A largely helical surface that mixes lysines and arginines with aromatic rings and small side chains poses a chemical problem: a binder must cover the nonpolar patches while accommodating the positive charges around them. Here that surface belongs to a GIY-YIG domain-containing protein from the Parcubacteria group, and the binder is an antibody Fv. All structures and outcomes are computed, and none is measured.

Target sequence, possibly one domain of the protein: MTKYFVYVLCNFERFYVGFTTNINRRLKEHGKAKLSHRNKNFSPVLIEIFFNKTDAKRRENYLKSFKGRATLKAMLRETLKEKEPS

Starting antibody: VH: EVQLVESGGGLVQPGGSLRLSCAASGFTISNYFIHWVRQAPGKGLEWVAYILLYVNEIYYADSVKGRFTISADTSKNTAYLQMNSLRAEDTAVYYCARDNPPLKPGQPRETYWGQGTLVTVSS VL: DIQMTQSPSSLSASVGDRVTITCRASQSIGNQLAWYQQKPGKAPKLLIYSADILASGVPSRFSGSRSGTDFTLTISSLQPEDFATYYCQQEYKRPLTFGQGTKVEIK

Structure prediction before any mutation:
Amino acid sequence: MTKYFVYVLCNFERFYVGFTTNINRRLKEHGKAKLSHRNKNFSPVLIEIFFNKTDAKRRENYLKSFKGRATLKAMLRETLKEKEPS
Amino acid sequence: EVQLVESGGGLVQPGGSLRLSCAASGFTISNYFIHWVRQAPGKGLEWVAYILLYVNEIYYADSVKGRFTISADTSKNTAYLQMNSLRAEDTAVYYCARDNPPLKPGQPRETYWGQGTLVTVSS
Amino acid sequence: DIQMTQSPSSLSASVGDRVTITCRASQSIGNQLAWYQQKPGKAPKLLIYSADILASGVPSRFSGSRSGTDFTLTISSLQPEDFATYYCQQEYKRPLTFGQGTKVEIK
């Protein structure tokens, strides 16, 4: 059964939303890119698993929208408090 | 029953100020996107701003940024649009509208609009 | 900002006609496109969201479709109550831009 992953990385200010069928490899790739891109400290905060590709792609598209940003902020309130600079 | 009622429109001189109200009933405004959308006479729709208090999200169109401020008072269940430094091109019917809450994205989309309030900016 | 180019700006049609209105986004917006109907002196009414999902209470003669950045609203058999102005709006990126509108008039 093929698993389809919609994943979210964030730092203090921004979300990154991605789609993959191999979550472990993809997270390793983001770890390496973070070091070489001098990007902010993005880390994984949400992984959703789907068993239908169309459902996963629909979710990815939604989470990339302005409403999806608000959904993520509402779902991850405690996680985002932890990432706030002191 | 969900209702939105705009008020506070009227005639104002260029450079003046006006505060619009969007009184909500049948739901708690802090849990929903509240938008302001305007329509100049005989023209199309223009999105102005939104607020979502639950996650402290506020955003403005470039045409009003710095002059307009959206806010809400949960004790009165009312959203506001403070309009400063008004210009002739701000003349429009102003609508407020509710969209679905962020935590229930899988429910059918239900939008509710007020009937609008007219703002006229003229000498 | 994402520009929404709507065509035609107006059209004349008879009851029973099939009507097609198009909207093109200046950049990719996925499926984050809504269609609104507005009658004179009234607030807009949501018809279609997410490009092709019918809003609650909207008759099935209305439908939406997407091909890349081109979006289409179709009324399969125009009814007397469908004479109105129609707007598309992208809801992907702030600011949430509308098309300029399409007025559907009785022939």
């Amino acid at each position: 059964m093929t698993k389809y992953f919609v994943y979210v990385l964030c730092n203090f200010e921004r979300f990154y939303v991605g789609f993959t069928t191999n979550i472990n490899r993809r997270l390793k790739e983001h770890g390496k890119a973070k070091l070489s891109h001098r990007n902010k400290n993005f880390s994984p905060v949400l992984i959703e698993i789907f068993f239908n590709k169309t459902d996963a792609k629909r979710r990815e598209n939604y989470l990339k929208s302005f409403k999806g940003r608000a959904t993520l902020k509402a779902m991850l309130r405690e996680t985002l408090k932890e990432k706030e600079p002191s | 029953e969900v209702q939105l009622v705009e008020s506070g429109g009227g005639l104002v001189q260029p450079g003046g100020s006006l505060r619009l109200s969007c009184a909500a009933s049948g739901f708690t405004i802090s849990n929903y996107f509240i938008h302001w959308v305007r329509q100049a006479p005989g023209k199309g729709l223009e999105w102005v701003a939104y607020i979502l208090l639950y996650v402290n999200e506020i955003y403005y169109a470039d045409s009003v940024k710095g002059r307009f401020t959206i806010s809400a008072d949960t004790s009165k269940n009312t959203a506001y649009l403070q309009m400063n430094s008004l210009r002739a091109e701000d003349t429009a019917v102003y609508y407020c509208a509710r969209d679905n809450p962020p935590l229930k994205p899988g429910q059918p989309r239900e939008t509710y609009w007020g009937q609008g309030t007219l703002v006229t900016v003229s000498s | 900002d994402i520009q929404m180019t709507q065509s035609p700006s107006s059209l004349s049609a008879s009851v029973g006609d099939r009507v097609t209105i198009t909207c093109r986004a200046s950049q990719s917006i996925g499926n984050q496109l809504a269609w609104y109907q507005q009658k004179p002196g009234k607030a807009p009414k949501l018809l279609i969201y997410s490009a092709d999902i019918l809003a609650s209470g909207v008759p099935s003669r209305f439908s939406g479709s997407r091909s890349g950045t081109d979006f289409t609203l179709t009324i399969s058999s125009l009814q007397p109550e469908d004479f109105a102005t129609y707007y598309c709006q992208q809801e992907y990126k702030r600011p949430l831009t509308f098309g300029q509108g399409t007025k559907v008039e009785i022939k």

Numbering is sequential along each chain. Antibody residues are labelled heavy or light, and unlabelled residues belong to the target. Each trial is compared with the parent sequence, the best design up to that point.

## Trial 1: light 92

Light Tyr92, in CDR-L3, packs against Lys64 and Ser65 and forms a backbone-to-backbone hydrogen bond with Phe66. Changing light Tyr92 to Arg is predicted to diminish binding. Only the Lys64 packing survives, and light Asn31 and Gln32 lose their hydrogen bonds to Asn61. A cation probably sits poorly beside this lysine.

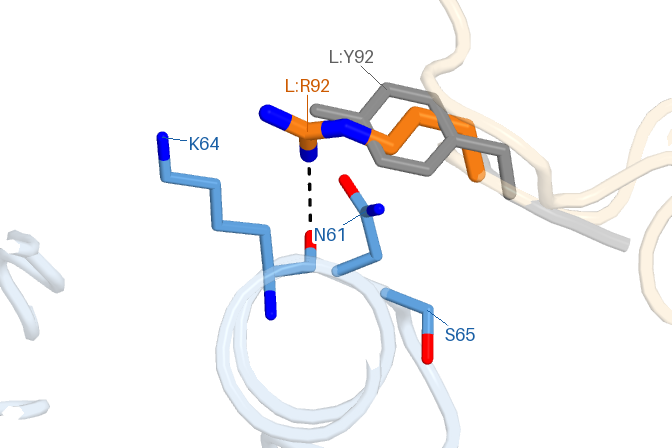
Light Tyr92 to Arg near Asn61, Lys64 and Ser65, with the old side chain gray, the new one orange and target residues blue. Only one of the repeated predictions is pictured each time, with dashes for its possible hydrogen bonds; the text follows the consensus of the predictions, so the two can differ.

## Trial 2: light 29 and 91

This trial combines light Ile29 to Ser, in CDR-L1, with light Glu91 to Phe, in CDR-L3. The isoleucine grazes Asn61, while the glutamate lightly contacts Ser65, Phe66 and Lys67. The pair is predicted to diminish binding sharply. No reliable bound structure emerges, so the cause is uncertain. Loss of loop support or of an acid near Lys67 could contribute.

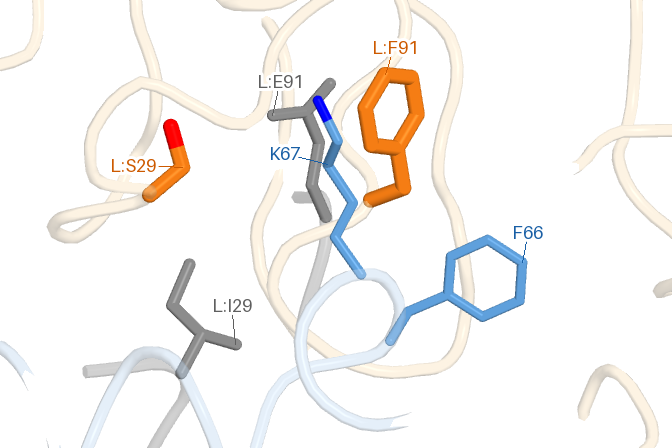
Light Glu91 to Phe and light Ile29 to Ser, with Phe66 and Lys67.

## Trial 3: heavy 55 and 57

Heavy Val55 to Tyr and heavy Glu57 to Asp both fall in CDR-H2. The valine rests on Ala70, Lys73 and Ala74, with a backbone hydrogen bond to Lys73. The glutamate packs against Lys73 and forms salt bridges with it and Arg69. Predicted binding is essentially unchanged, and the parent sequence stays.

The tyrosine covers Lys73 and Ala74 and hydrogen-bonds to the Ala74 backbone, while heavy Tyr54 loses that alanine. The shorter aspartate makes no lasting contact. Gains and losses may cancel.

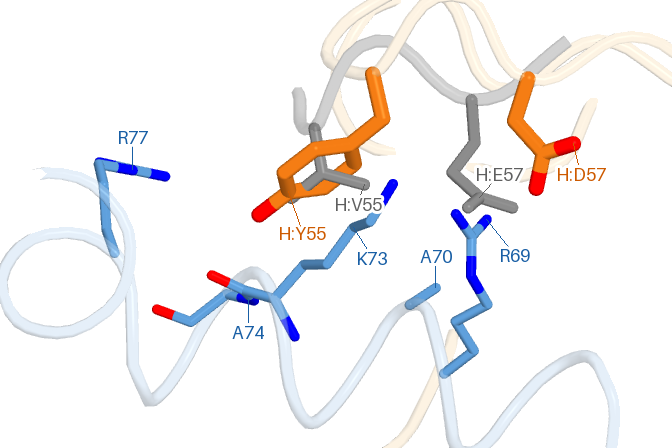
Heavy Val55 to Tyr and heavy Glu57 to Asp, with Arg69, Ala70, Lys73, Ala74 and Arg77.

## Trial 4: heavy 54

Heavy Tyr54, in CDR-H2, lies against Ala74. Changing heavy Tyr54 to His is predicted to leave binding about the same, and the tyrosine is kept. Histidine makes the same contact, suggesting that either flat ring can cover the alanine's methyl group.

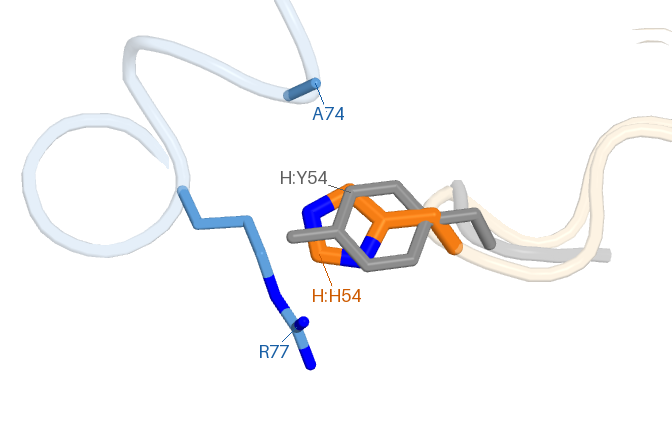
Heavy Tyr54 to His beside Ala74 and Arg77.

## Trial 5: light 31 and 92

Light Asn31 to Ser alters a CDR-L1 residue that has a backbone hydrogen bond to Asn61. Light Tyr92 to Leu replaces the ring lying on Lys64 and Ser65. Together they are predicted to diminish binding.

The serine only brushes Asn61, and light Gln32 loses its hydrogen bond there. The leucine keeps Ser65 and the Phe66 backbone bond but leaves Lys64. Thinner coverage of Asn61 and Lys64 may be responsible, although the changes cannot be judged separately.

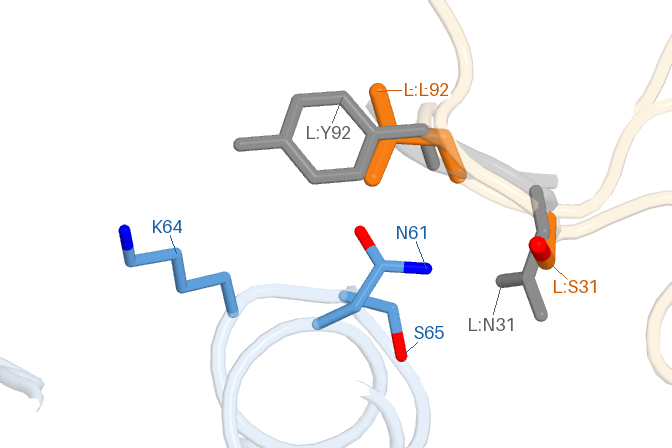
Light Tyr92 to Leu and light Asn31 to Ser, with Asn61, Lys64 and Ser65.

## Trial 6: light 31

Light Asn31 to Leu is tested alone, at the position linked to Asn61 by a backbone hydrogen bond. No appreciable effect on binding is predicted, and the change is not adopted.

The leucine retains that bond and packs against Arg58 and Asn61. In CDR-H3, heavy Pro105 gains Phe50, but heavy Pro102 loses Ala70 and its Thr71 hydrogen bond, and heavy Leu103 loses Ala74. These losses plausibly offset the added packing.

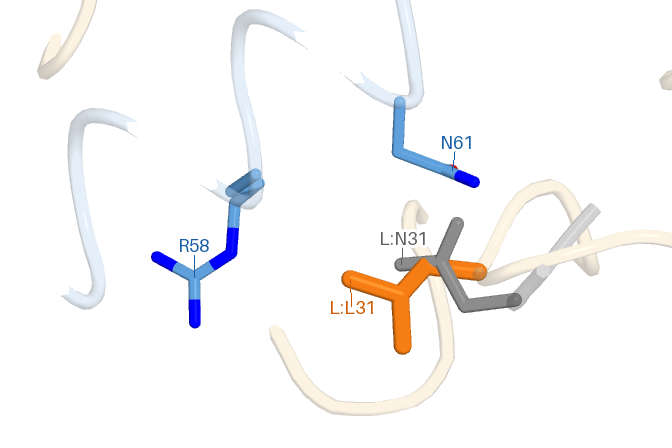
Light Asn31 to Leu beside Arg58 and Asn61.

## Trial 7: heavy 57 and 102

Heavy Glu57 to Asn removes the charge paired with Arg69 and Lys73. Heavy Pro102 to Tyr replaces a CDR-H3 residue that lies on Ala70 and Thr71, with a backbone hydrogen bond to the latter. The combination is predicted to diminish binding, and its placement on the target is uncertain. Lost charge pairing could matter, as could exchanging a compact, loop-stiffening proline for a large ring.

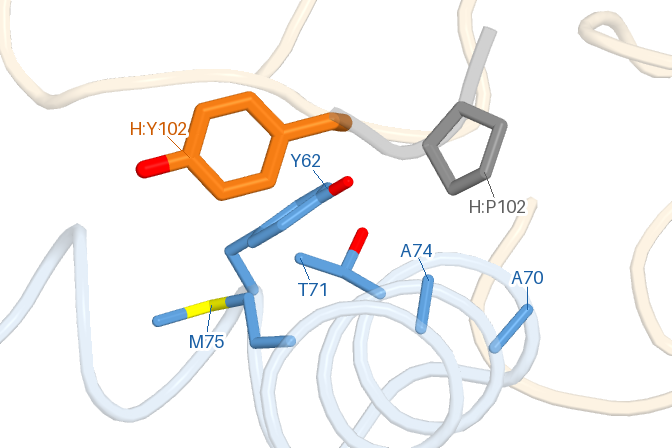
Heavy Pro102 to Tyr, with Tyr62, Ala70, Thr71, Ala74 and Met75.

## Trial 8: heavy 103

Heavy Leu103, in CDR-H3, contacts Ala74. Changing heavy Leu103 to Ile is predicted to boost binding, and this variant becomes the parent sequence. The isoleucine has no persistent target contact, and light Asn31 and Gln32 lose their hydrogen bonds to Asn61, so the contacts do not explain the gain. An effect on loop shape is possible.

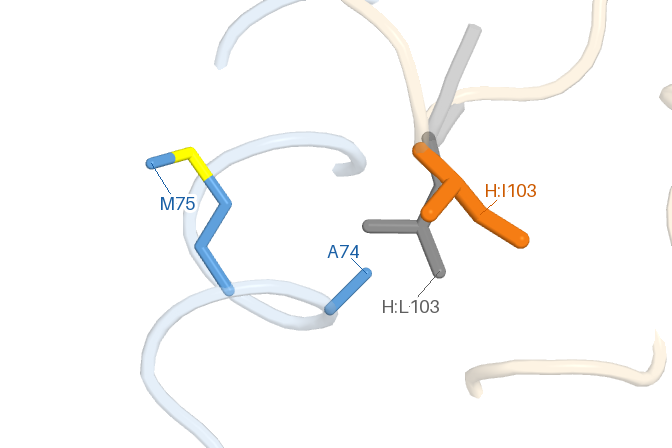
Heavy Leu103 to Ile near Ala74 and Met75.

## Trial 9: heavy 33 and light 52

Heavy Phe33 to Ser removes a CDR-H1 ring that spans Phe66, Lys67 and Ala70. Light Asp52 to Trp removes a CDR-L2 acid that forms a salt bridge with Arg58 in the current parent sequence. The pair is predicted to diminish binding greatly, and no dependable complex is obtained. Serine would probably leave a gap over the nonpolar patch, and tryptophan cannot balance the arginine's charge. Either could be responsible.

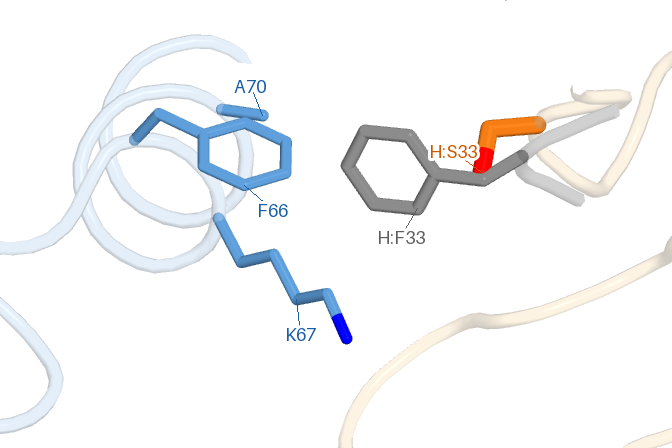
Heavy Phe33 to Ser, laid onto the parent pose, with Phe66, Lys67 and Ala70.

## Trial 10: light 91 and 94

Light Glu91 to Val and light Arg94 to Tyr both alter CDR-L3. The glutamate now forms a salt bridge with Lys67, and the arginine lies against Phe66. This variant is predicted to diminish binding severely. Its bound arrangement is too uncertain to interpret, though it shares with trial 2 the removal of the acid near Lys67.

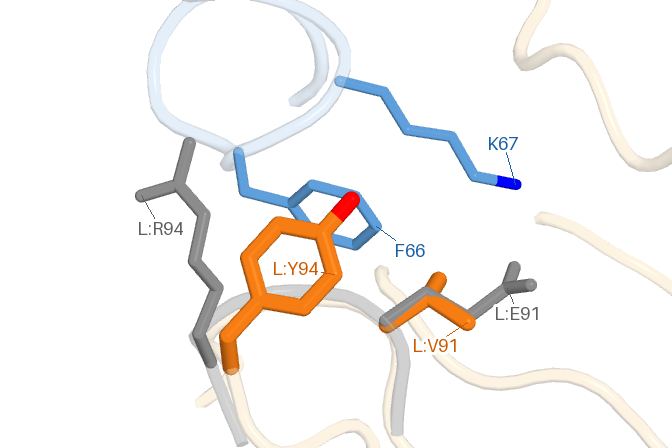
Light Glu91 to Val and light Arg94 to Tyr, laid onto the parent pose, with Phe66 and Lys67.

## Trial 11: heavy 101 and light 30

Heavy Pro101 to Leu, in CDR-H3, accompanies light Gly30 to Leu, in CDR-L1. The proline has no stable target contact, and the glycine just skims Asn61. The two changes are predicted to boost binding, and both enter the parent sequence.

Heavy Leu101 covers Ala70 and Thr71, light Leu30 packs against Asn61 and Lys64, and heavy Pro102 gains a backbone hydrogen bond to Tyr62. Both leucines appear to fill unused space, one over small helical residues and the other probably along the lysine's hydrocarbon stem. Their separate contributions are unknown.

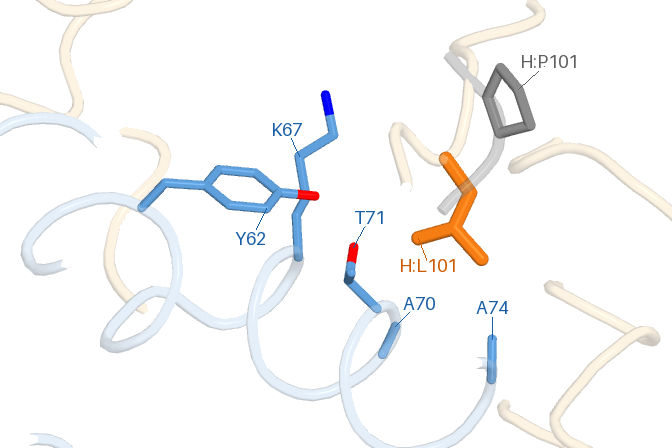
Heavy Pro101 to Leu, with Tyr62, Lys67, Ala70, Thr71 and Ala74.

## Trial 12: light 91 and 92

The changes are light Glu91 to Val and light Tyr92 to Val. The glutamate now only grazes Ser65 and Phe66, while the tyrosine retains its Lys64 and Ser65 packing and Phe66 backbone bond. The paired valines are predicted to diminish binding markedly.

Light Val91 remains at the fringe of the same residues. Light Val92 keeps the backbone bond but loses the packing, probably because it is too short. Removal of the acid may add to the cost.

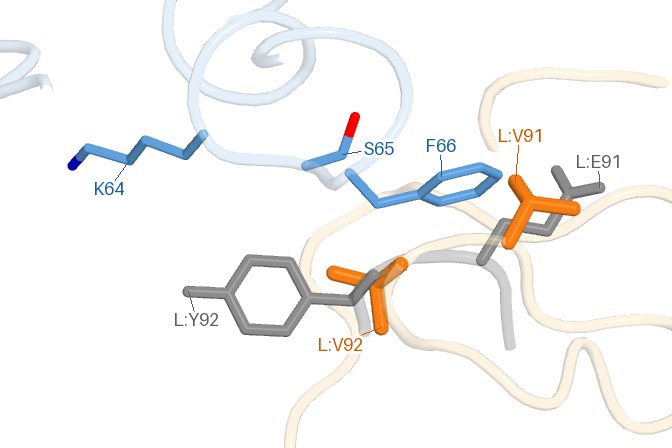
Light Tyr92 to Val and light Glu91 to Val, with Lys64, Ser65 and Phe66.

## Trial 13: heavy 33 and 57

Heavy Phe33 to Tyr adds a hydroxyl to the ring contacting Phe66 and Lys67, and heavy Glu57 to Asn removes the salt-bridge partner of Lys73. Together these modest changes are predicted to diminish binding steeply, with no trustworthy bound structure. The hydroxyl may be hard to bury. Heavy Asn57 is also suspect after trial 7, although the lost salt bridges alone seem insufficient, since trial 3 tolerates their absence.

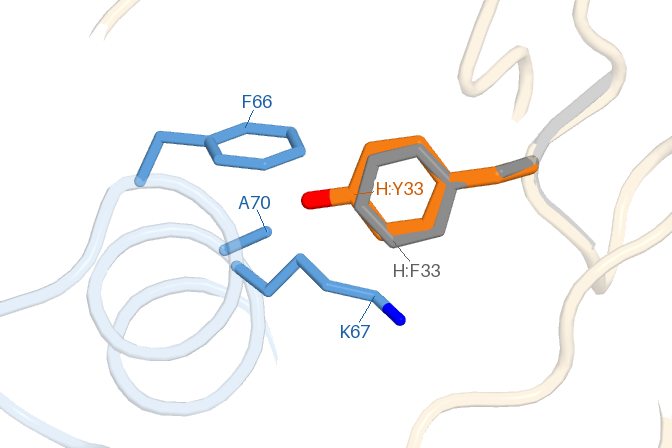
Heavy Phe33 to Tyr, laid onto the parent pose, with Phe66, Lys67 and Ala70.

## Trial 14: heavy 103 and light 30

Heavy Ile103 to Val shortens a residue that now touches Met75 and has a backbone hydrogen bond to Arg59. Light Leu30 to Tyr enlarges the side chain against Asn61 and Lys64. The result is predicted to diminish binding greatly.

The valine preserves both interactions, whereas the tyrosine loses Lys64 and light Asn31 no longer packs against Asn61. This suggests a poor fit for the ring, without excluding a cost from the valine.

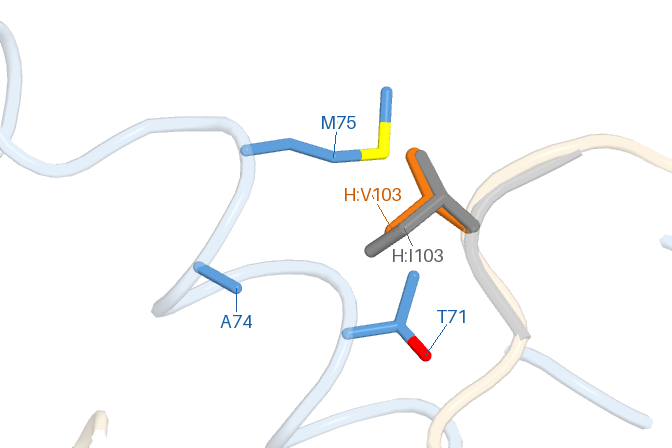
Heavy Ile103 to Val, with Thr71, Ala74 and Met75.

## Trial 15: heavy 105 and light 92

Heavy Pro105 to Arg replaces a CDR-H3 residue resting on Phe50 and Arg59. Light Tyr92 to Val again shortens the side chain over Lys64 and Ser65. This pairing is predicted to diminish binding sharply.

The arginine finds no lasting contact, heavy Ile103 loses Arg59 and Met75, and light Arg94 leaves Phe66. The valine again keeps only its backbone bond. Repulsion from Arg59 may dislodge CDR-H3 while the short valine weakens light-chain packing.

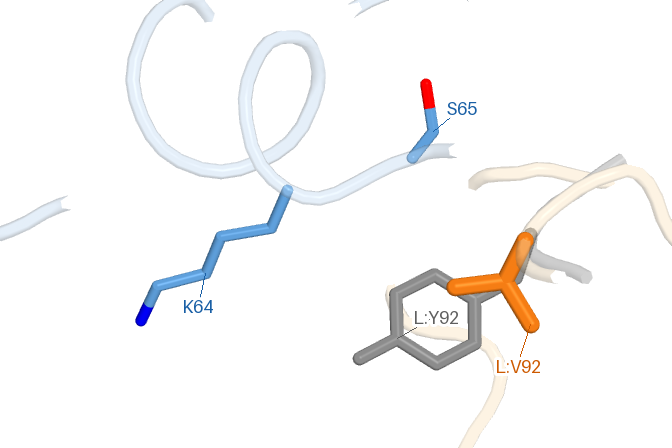
Light Tyr92 to Val beside Lys64 and Ser65.

## Trial 16: heavy 109 and light 92

Heavy Arg109 to Tyr replaces a CDR-H3 cation lying close to the like charge of Lys67. Light Tyr92 to Leu alters the residue on Lys64 and Ser65. The combination is predicted to boost binding and is carried forward.

Heavy Tyr109 packs against Tyr62 and Lys67, and light Leu92 keeps Lys64 and the Phe66 backbone bond. Heavy His35 and light Glu91 gain packing on Phe66 as light Arg94 loses it, and heavy Glu57 gains packing on Lys73. Exchanging repulsion for aromatic contact is a plausible explanation. Neither change is isolated, however, and the leucine, which misses Lys64 in the less favorable trial 5, may depend on its neighbors.

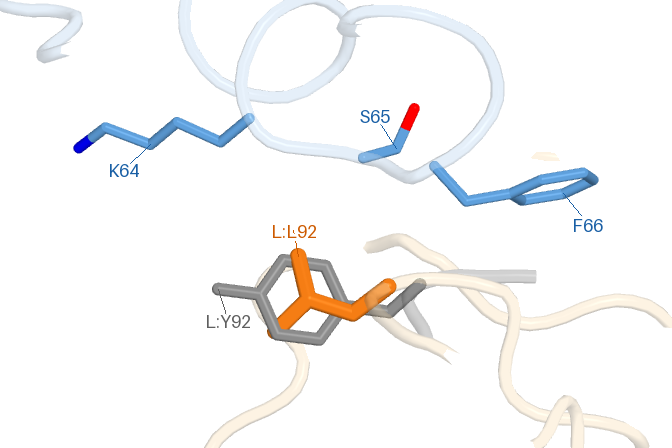
Light Tyr92 to Leu, with Lys64, Ser65 and Phe66.

## The resulting design

The best design comes from trial 16 and carries heavy Leu101, Ile103 and Tyr109 with light Leu30 and Leu92. It is predicted to bind far better than the starting antibody, with a confidently modelled interface.

Final sequence: VH: EVQLVESGGGLVQPGGSLRLSCAASGFTISNYFIHWVRQAPGKGLEWVAYILLYVNEIYYADSVKGRFTISADTSKNTAYLQMNSLRAEDTAVYYCARDNLPIKPGQPYETYWGQGTLVTVSS VL: DIQMTQSPSSLSASVGDRVTITCRASQSILNQLAWYQQKPGKAPKLLIYSADILASGVPSRFSGSRSGTDFTLTISSLQPEDFATYYCQQELKRPLTFGQGTKVEIK

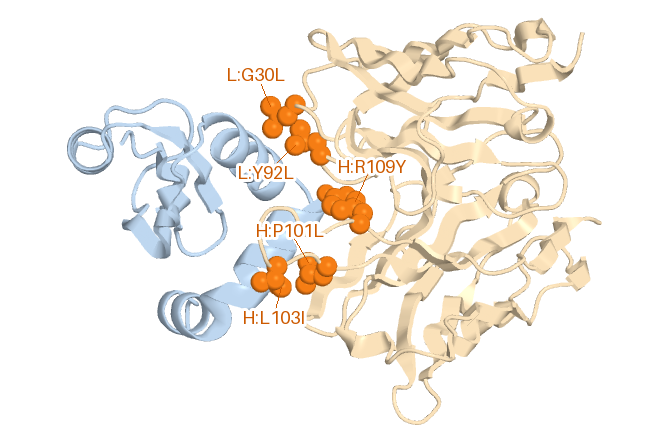
The whole final complex, with the target pale blue, the antibody pale orange and side chains that differ from the start as orange spheres.

The predictions favor enclosing Phe66 with rings and nonpolar surface, supplied by heavy Phe33, His35 and Tyr50 and light Leu96, alongside a backbone hydrogen bond from light 92. Lys67 is best served by the acid of heavy Asp99 and a neutral ring at heavy 109. Leucines suit heavy 101, over Ala70 and Thr71, and light 30 and 92, beside Lys64. The favored CDR-H3 keeps heavy Pro102, Ile103 and Pro105, which together engage Phe50, Arg59, Tyr62 and Thr71. The CDR-H2 edge near Ala74 tolerates more than one ring.

The predictions disfavor new cations beside Lys64 or Arg59, valine at light 92 and tyrosine at light 30. They also argue for retaining heavy Phe33 and the acids at heavy 57 and light 91. Apart from arginine at light 92, these cautions rest on paired changes and apply less firmly to each residue alone.